User: How can a small helical binder cover a surface where exposed aromatic rings sit among charged side chains? The target is the bacterial ribosomal silencing factor RsfS, and the binder has 82 residues.

Target sequence: MTSDELVKKIADLALDKKAKQITILNLKEIIDYADYFILMTGESSLQIKAISDHIEDELAKQGIKAYSKEGYDYLRWVLLDYVDVVVHIFNHETREFYGIERLYADAKMELITEEEL

Starting binder: QEEKKEEIKEMVKELKEEVMKSLEEENDEGIEEFAKLVRDPASLVSEEAAEKFDDAVEIFNGRPGLKTLLIFLDMLLDAAEQ

The two are predicted to dock like this:
């Protein structure tokens, strides 16, 4: 699975658990340790846990395992490192505090929205 | 001053190279030492940068991973440019 395919799959899995503000940063010409960051917001520690677990469980069914997982004990910022794609699951305050989008403002940004009509 | 800014940038760039080398080797054994080393330039950049890094160390149980450290080193370079 390419990094382009993986990041889109992760976005879909995040939507399954109602993650908010799902944002893909294309870092391919900006940093040399990942192709994409995908950022998202959970509205509670329980939702952050559910999003993290769902992404891991569904990707594991496809034989895709994170290189590392960080922040799972506190559930304010969970980082799942899938090598070419790095998943960032924040609560709202922590996301604003660290400002990863502002840091990489030169990256092409894609906002993932669920279309409901 | 500009000379102080350049010293801070050189500290951060050298540390970033060491962290990148450990990442390429898939060697996490130095993470806690790297976290201590990142704290020095963070405090020189600003009190806010140091506070952000201290919070991250806490939420990652004293072991921010190599890519987490690289993100913070990028934050320090950006802050030092200002």
């Amino acid at each position: 699975m390419t990094s382009d395919e993986l990041v889109k799959k992760i976005a879909d899995l995040a939507l399954d658990k109602k993650a908010k503000q799902i944002t893909i940063l294309n870092l391919k010409e900006i940093i040399d340790y990942a192709d994409y960051f995908i950022l998202m917001t959970g509205e509670s520690s329980l939702q952050i846990k559910a999003i993290s677990d769902h992404i891991e469980d569904e990707l594991a069914k496809q034989g895709i395992k994170a290189y590392s997982k960080e922040g799972y004990d506190y559930l304010r910022w969970v980082l799942l490192d899938y090598v070419d794609v790095v998943v960032h699951i924040f609560n709202h305050e922590t996301r604003e505090f660290y400002g990863i989008e502002r840091l990489y403002a030169d990256a092409k940004m894609e906002l993932i929205t669920e279309e409901e009509l | 001053q500009e000379e102080k800014k350049e010293e801070i940038k050189e500290m951060v760039k050298e540390l970033k190279e060491e962290v990148m080398k450990s990442l390429e080797e898939e060697n996490d054994e130095g993470i806690e030492e790297f976290a201590k080393l990142v704290r020095d330039p963070a405090s020189l950049v600003s009190e806010e940068a140091a506070e952000k890094f201290d919070d991250a160390v806490e939420i990652f149980n004293g072991r921010p991973g190599l890519k987490t450290l690289l993100i913070f080193l990028d934050m320090l370079l950006d802050a030092a440019e200002q």

Advisor: It must bury nonpolar surface without leaving polar groups short of partners. All structures and outcomes here are computed, and none is confirmed by experiment. Each candidate carries substitutions in the binder and is compared with the reference, the best design so far.

User: What happens with K52L and P64G?

Advisor: Predicted affinity decreases sharply. In helix 3, leucine still touches target Phe97 but loses lysine's hydrogen bond to its backbone, while binder Asp55 loses its bonds to target Arg76 and Tyr98. Position 64 hardly meets the target, though glycine may loosen that loop. The two effects cannot be separated.

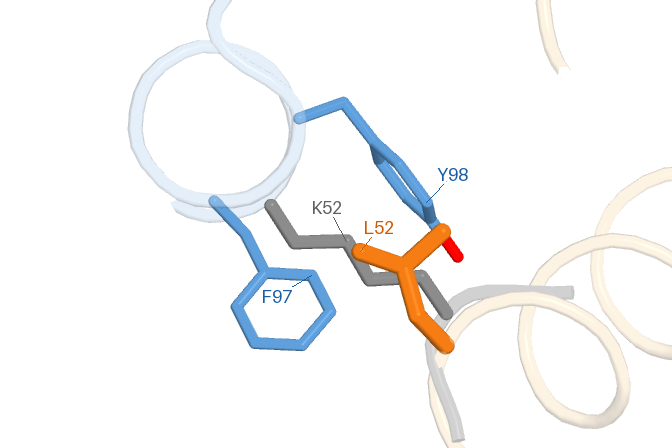
K52L beside target Phe97 and Tyr98, with the old side chain gray, the new one orange and target residues blue. Throughout, dashed lines are the polar contacts of just the one model drawn; the text counts only contacts that most of the models share.

User: And M20K with M75L?

Advisor: This candidate is expected to be a weaker binder. Position 20, in helix 1, trades contact with target Tyr33 for a salt bridge to Asp32. In helix 4, leucine keeps target Leu103 but misses Tyr98, so the new charge pair may not repay the lost aromatic contacts.

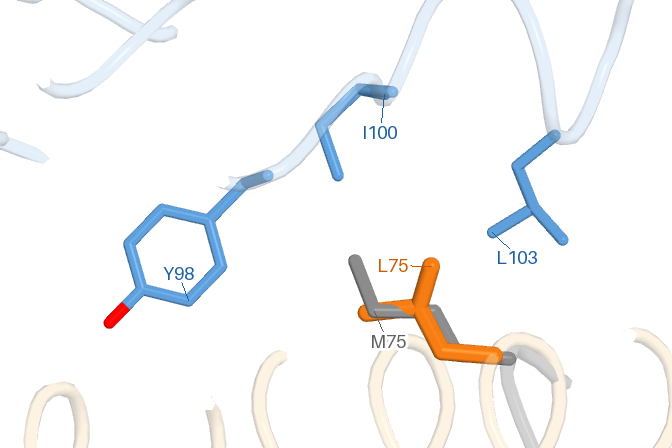
M75L near target Tyr98, Ile100 and Leu103.

User: What about M20Y and D55S?

Advisor: Predicted affinity is essentially unchanged. The tyrosine lies against target Asp32 and Tyr33. Serine, in helix 3, keeps the hydrogen bond to target Tyr98 but gives up the Arg76 salt bridge and the aromatic packing. Either these changes matter little or they offset each other.

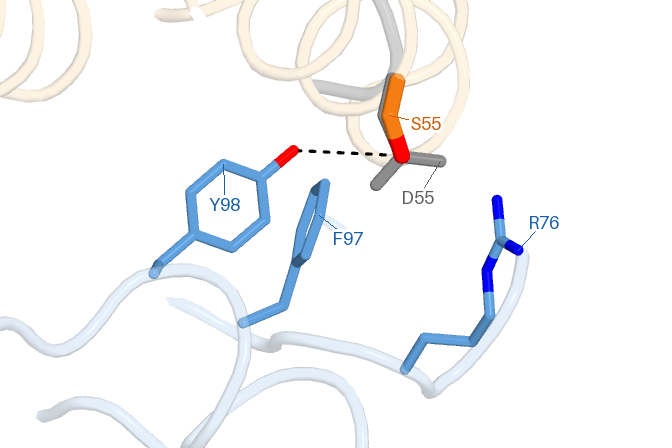
D55S with target Arg76, Phe97 and Tyr98.

User: How do K67T and L70F fare?

Advisor: They bring a large predicted loss. Binder Lys67, in helix 4, forms a salt bridge with target Asp81 and hydrogen bonds to the backbones of Tyr33 and Val83. Short, neutral threonine replaces these with a hydrogen bond to Asp81. Position 70 touches target Tyr33 either way, making the lysine's network the likelier cost.

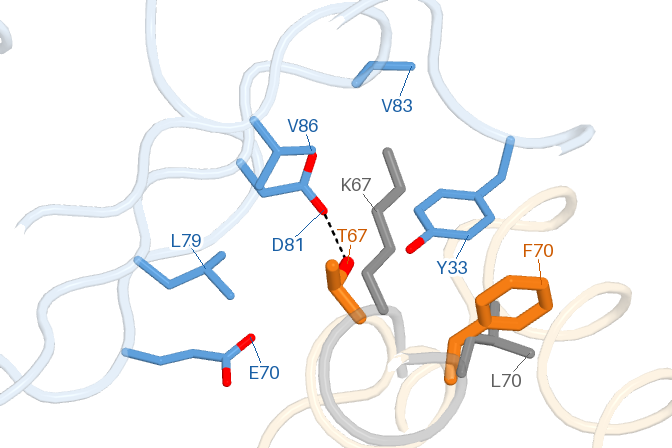
K67T and L70F among target Tyr33, Leu79, Asp81 and Val83.

User: What do N61V and D74Y do?

Advisor: They are expected to hurt badly. In the reference, the binder's loop residue Asn61 hydrogen bonds to target Asp73, and its helix 4 residue Asp74 to target Tyr33 and Tyr104. The candidate cannot be placed reliably on the target, so its contacts are unknown.

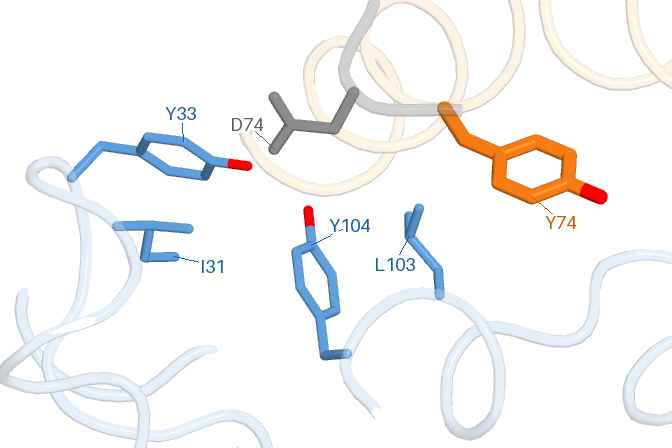
D74Y laid onto the reference's pose, near target Tyr33, Leu103 and Tyr104.

User: And K52Y with F60M?

Advisor: The candidate is predicted to bind far more weakly. Methionine, in helix 3, keeps target Glu70 and Trp77 but loses Gly71, perhaps fitting less well than a flat ring. Tyrosine drops the bond to target Phe97's backbone, and binder Asp55 again loses its polar contacts. Either substitution could be responsible.

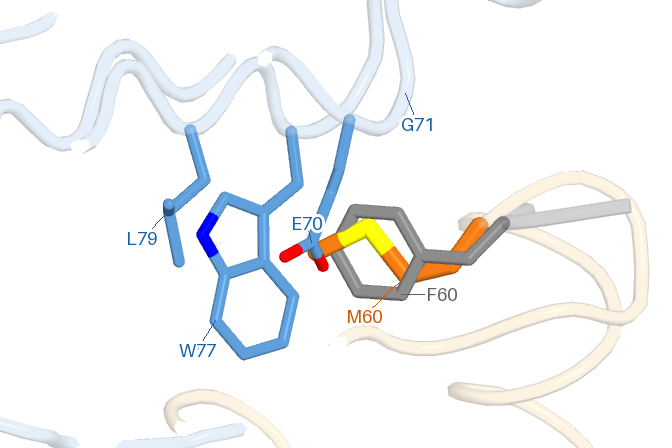
F60M beside target Glu70, Gly71 and Trp77.

User: What about K52E and M75I?

Advisor: Predicted affinity holds about level. The bond to target Phe97's backbone and binder Asp55's polar contacts vanish here too, so those losses alone probably do not explain the earlier results at position 52. Glutamate may suit that position because it stays polar. Isoleucine retains target Leu103 but not Tyr98.

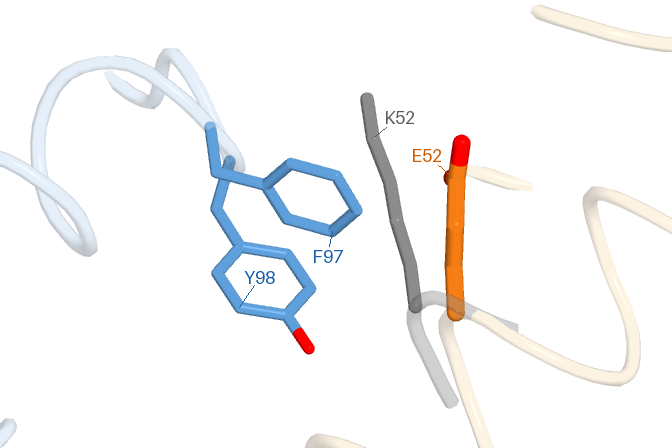
K52E next to target Phe97 and Tyr98.

User: How about A56L and D74E?

Advisor: No real change is predicted. Leucine reaches from helix 3 to target Trp77, while binder Phe72 loses touch with Trp77 and Tyr98, suggesting an exchange of packing. Glutamate stays against target Leu103 and Tyr104 without aspartate's hydrogen bonds.

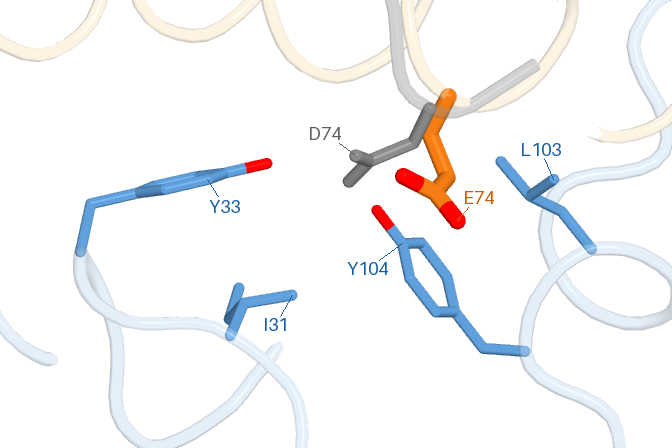
D74E with target Tyr33, Leu103 and Tyr104.

User: What comes of E26D and L70W?

Advisor: This is expected to be a much weaker binder. The loop aspartate gains a hydrogen bond to target Tyr67, and tryptophan still meets target Tyr33. However, binder Asp55 and Phe72 stop packing against target Tyr98, and binder Asp74 loses its bond to Tyr33. The bulky indole may shift how helix 4 sits.

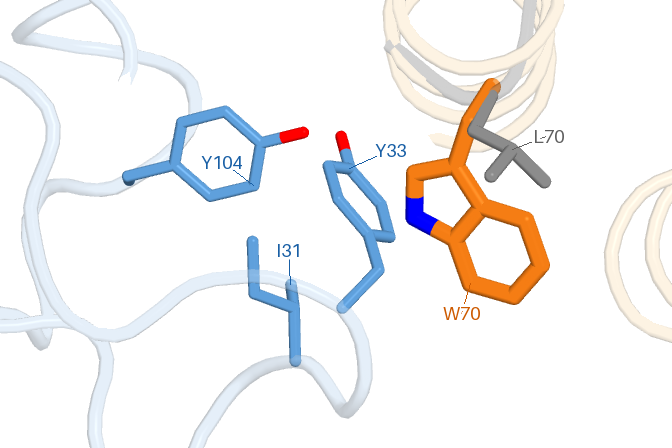
L70W near target Ile31, Tyr33 and Tyr104.

User: And E26R with D55V?

Advisor: Predicted affinity increases, and this candidate replaces the starting design as the reference. Arginine rests against target Tyr67, which glutamate only grazed. Valine keeps target Phe97 while giving up the bonds to Arg76 and Tyr98, and binder Asn61 gains a hydrogen bond to target Tyr74. The salt bridge appears dispensable, though neither substitution can be credited alone.

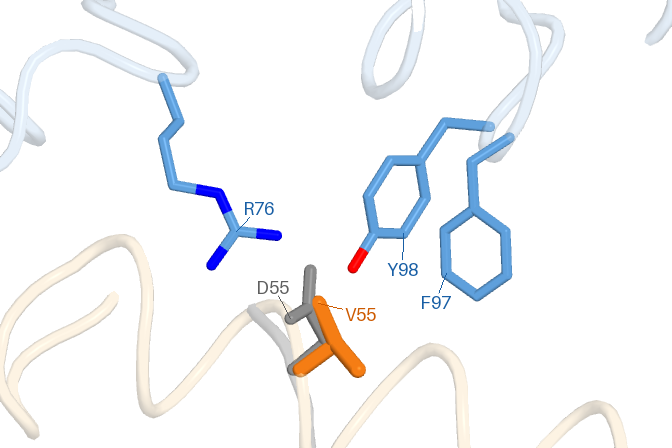
D55V beside target Arg76, Phe97 and Tyr98.

User: What do D28K and T68K do?

Advisor: The predicted loss is large. Position 28, in helix 2, has no lasting target contact either way. In helix 4, lysine exchanges threonine's hydrogen bond to target Glu70 for one to Trp77's backbone, and presses against Glu70, Trp77 and Leu79. Binder Ile59, Phe60 and Asn61 all lose contacts, which suggests crowding.

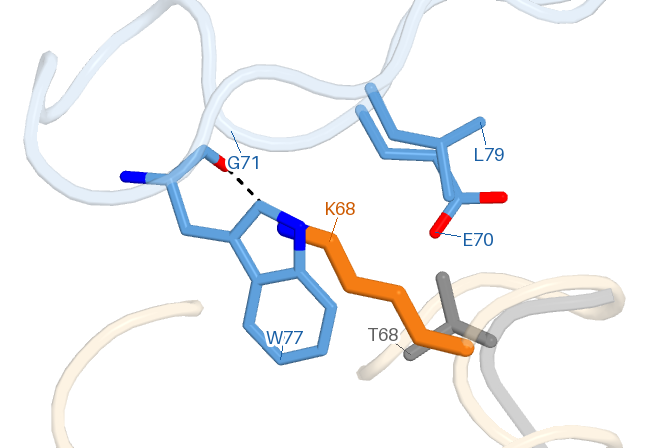
T68K among target Glu70, Trp77 and Leu79.

User: How do F60Y and D74I fare?

Advisor: Predicted affinity decreases steeply. No dependable bound arrangement emerges, so contacts cannot explain the result. Isoleucine cannot make binder Asp74's side-chain hydrogen bonds to target Tyr33 and Tyr104, but the change to binder Phe60, beside target Trp77, may also contribute.

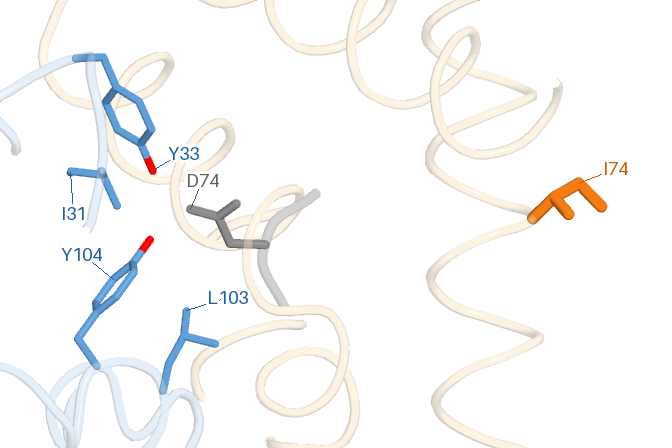
D74I laid onto the reference's pose, near target Tyr33, Leu103 and Tyr104.

User: What about G65D and L70N?

Advisor: They are expected to hurt. The loop aspartate keeps glycine's backbone bond to target Glu70 and adds a hydrogen bond to Ser68, but its charge sits near target Glu70 and Asp81, probably causing repulsion. Binder Thr68 loses its bond to Glu70. Asparagine still touches target Tyr33, with less nonpolar surface than leucine.

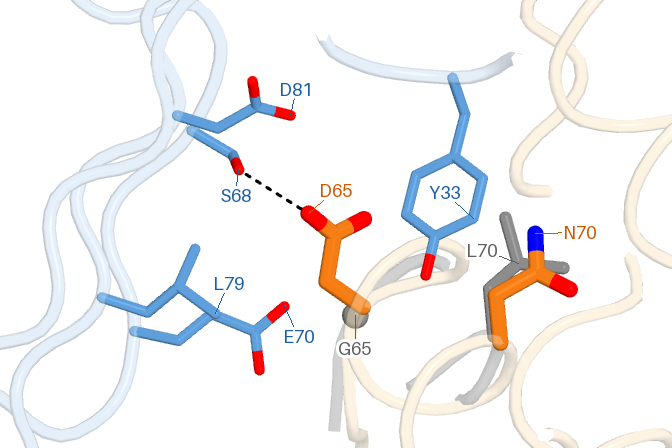
G65D and L70N with target Tyr33, Ser68, Glu70 and Asp81.

User: And N61S with T68V?

Advisor: The candidate is predicted to bind about as tightly as the reference, which stays in place. Serine keeps the hydrogen bond to target Asp73 but lets go of Tyr74. Valine, similar in size to threonine, cannot make its bond to target Glu70, so compactness may matter more than bonding at position 68.

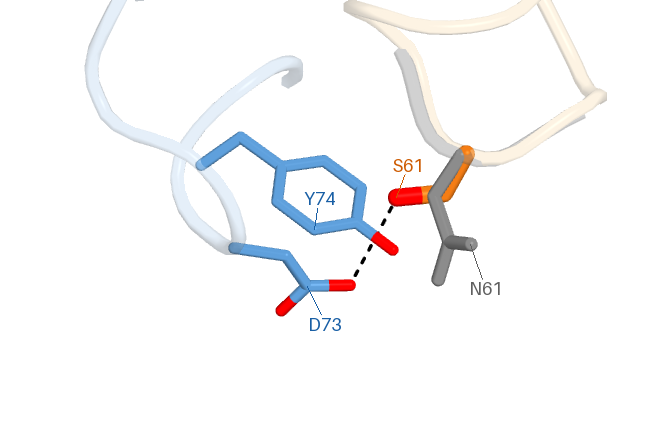
N61S beside target Asp73 and Tyr74.

User: What happens with A56W and I71W?

Advisor: The result is a predicted loss. Binder Trp56 reaches target Trp77, while position 71, in helix 4, leaves target Phe37 and spreads across Trp77, Tyr98, Ile100, Leu103 and Tyr104. Binder Phe72 loses its aromatic partners and Thr68 its hydrogen bond, so the large rings seem to displace useful contacts.

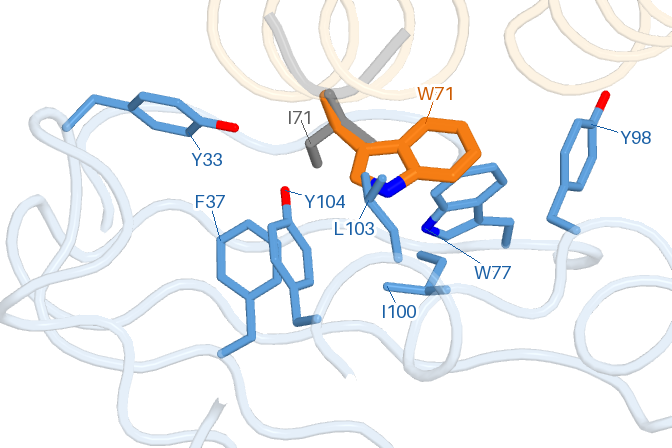
I71W among target Phe37, Trp77, Tyr98 and Tyr104.

User: How about M20T and F60Y?

Advisor: This candidate is predicted to bind more weakly. Tyrosine preserves phenylalanine's packing and adds hydrogen bonds to target Trp77, though binder Ile59 loses contact with that residue. Threonine no longer reaches target Tyr33 and only brushes Asp32. The added bonds apparently fail to cover the lost packing.

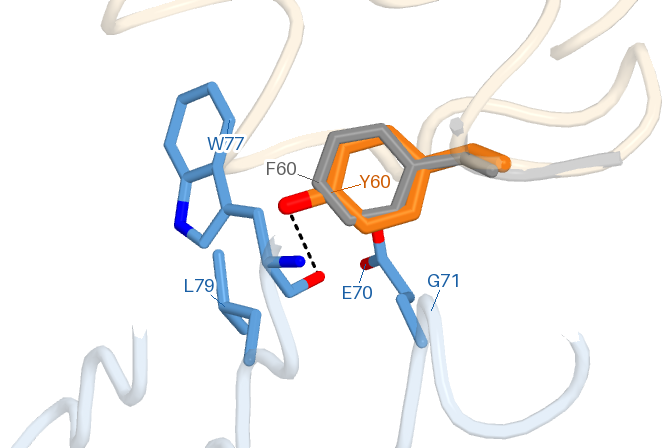
F60Y with target Glu70, Gly71 and Trp77.

User: And M20D with K52Y?

Advisor: A much weaker binder is expected. Aspartate gives up target Tyr33 and puts a negative charge beside target Asp32. Tyrosine keeps contact with target Phe97 and Tyr98 but lacks lysine's bond to Phe97's backbone. Repulsion is plausible, although K52Y also appears in an earlier large predicted loss.

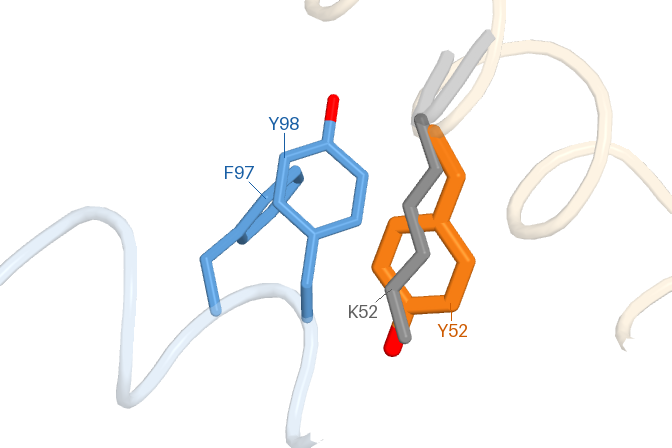
K52Y next to target Phe97 and Tyr98.

User: What do F60V and R63I do?

Advisor: They are expected to hurt greatly. Valine loses target Trp77 and scarcely reaches Glu70 and Gly71. The binder's loop residue Arg63 only skims target Glu70, and isoleucine makes no lasting contact, so the missing ring is the likelier cause.

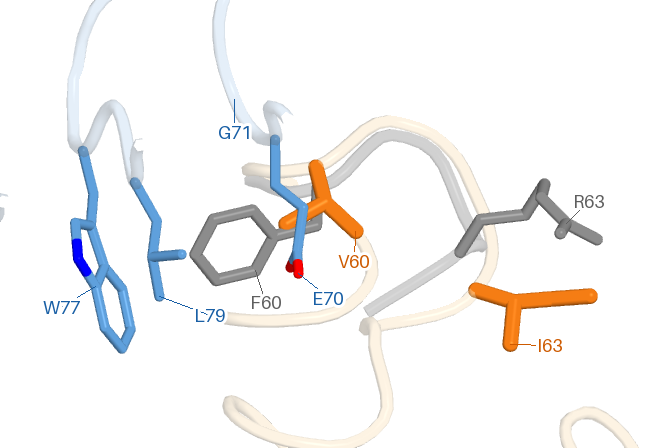
F60V and R63I near target Glu70, Gly71 and Trp77.

User: What about P41I and L66F?

Advisor: They give a predicted gain, and this candidate becomes the reference. Position 41, in helix 2, has no steady target contact before or after. In helix 4, phenylalanine just grazes target Tyr67 and Glu70, where leucine had no lasting contact. Elsewhere, binder Lys16, Leu23 and Asn61 gain packing against target Tyr33, Tyr67 and Asp73, respectively. The direct contacts explain little, but the helices may settle differently.

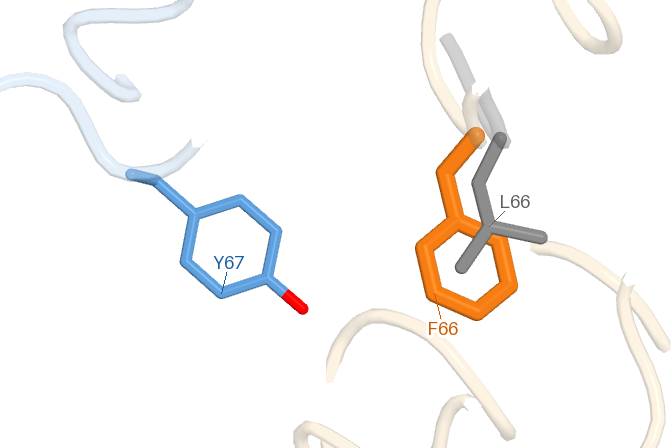
L66F beside target Tyr67.

User: Which design comes out best overall?

Advisor: The one carrying E26R, P41I, D55V and L66F. It is predicted to bind more tightly than the start, and its interface is modelled with confidence.

Final binder: QEEKKEEIKEMVKELKEEVMKSLEERNDEGIEEFAKLVRDIASLVSEEAAEKFDVAVEIFNGRPGFKTLLIFLDMLLDAAEQ

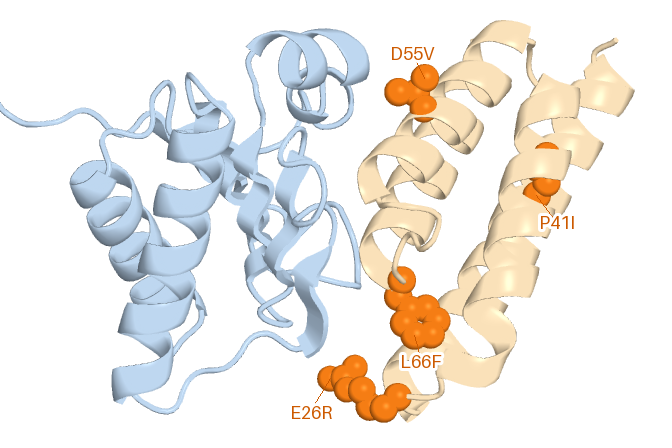
The final complex, with the target pale blue, the binder pale orange and the side chains from E26R, P41I, D55V and L66F as orange spheres.

User: So what does this target want from a binder?

Advisor: The predictions favor an interface carried by binder helices 3 and 4, though paired substitutions make each preference an inference. They favor phenylalanine at 60 against target Gly71 and Trp77, and lysine at 67 reaching target Asp81 and nearby backbone. Moderately sized nonpolar side chains suit 70 and 71, against target Tyr33 and Phe37, leaving room for binder Phe72 to meet target Trp77 and Tyr98.

An acidic residue seems preferred at 74, a compact one at 68, and a long, charged one at 52. Around this core, methionine or tyrosine at 20 covers target Tyr33, and position 55 needs no salt bridge. Both predicted gains add binder contact with target Tyr67, through Arg26 and then Leu23.

The predictions argue against acidic residues at binder positions 20 and 65, which face target carboxylates, and against bulk at 68, 70 and 71, where a larger side chain appears to cost its neighbors their contacts.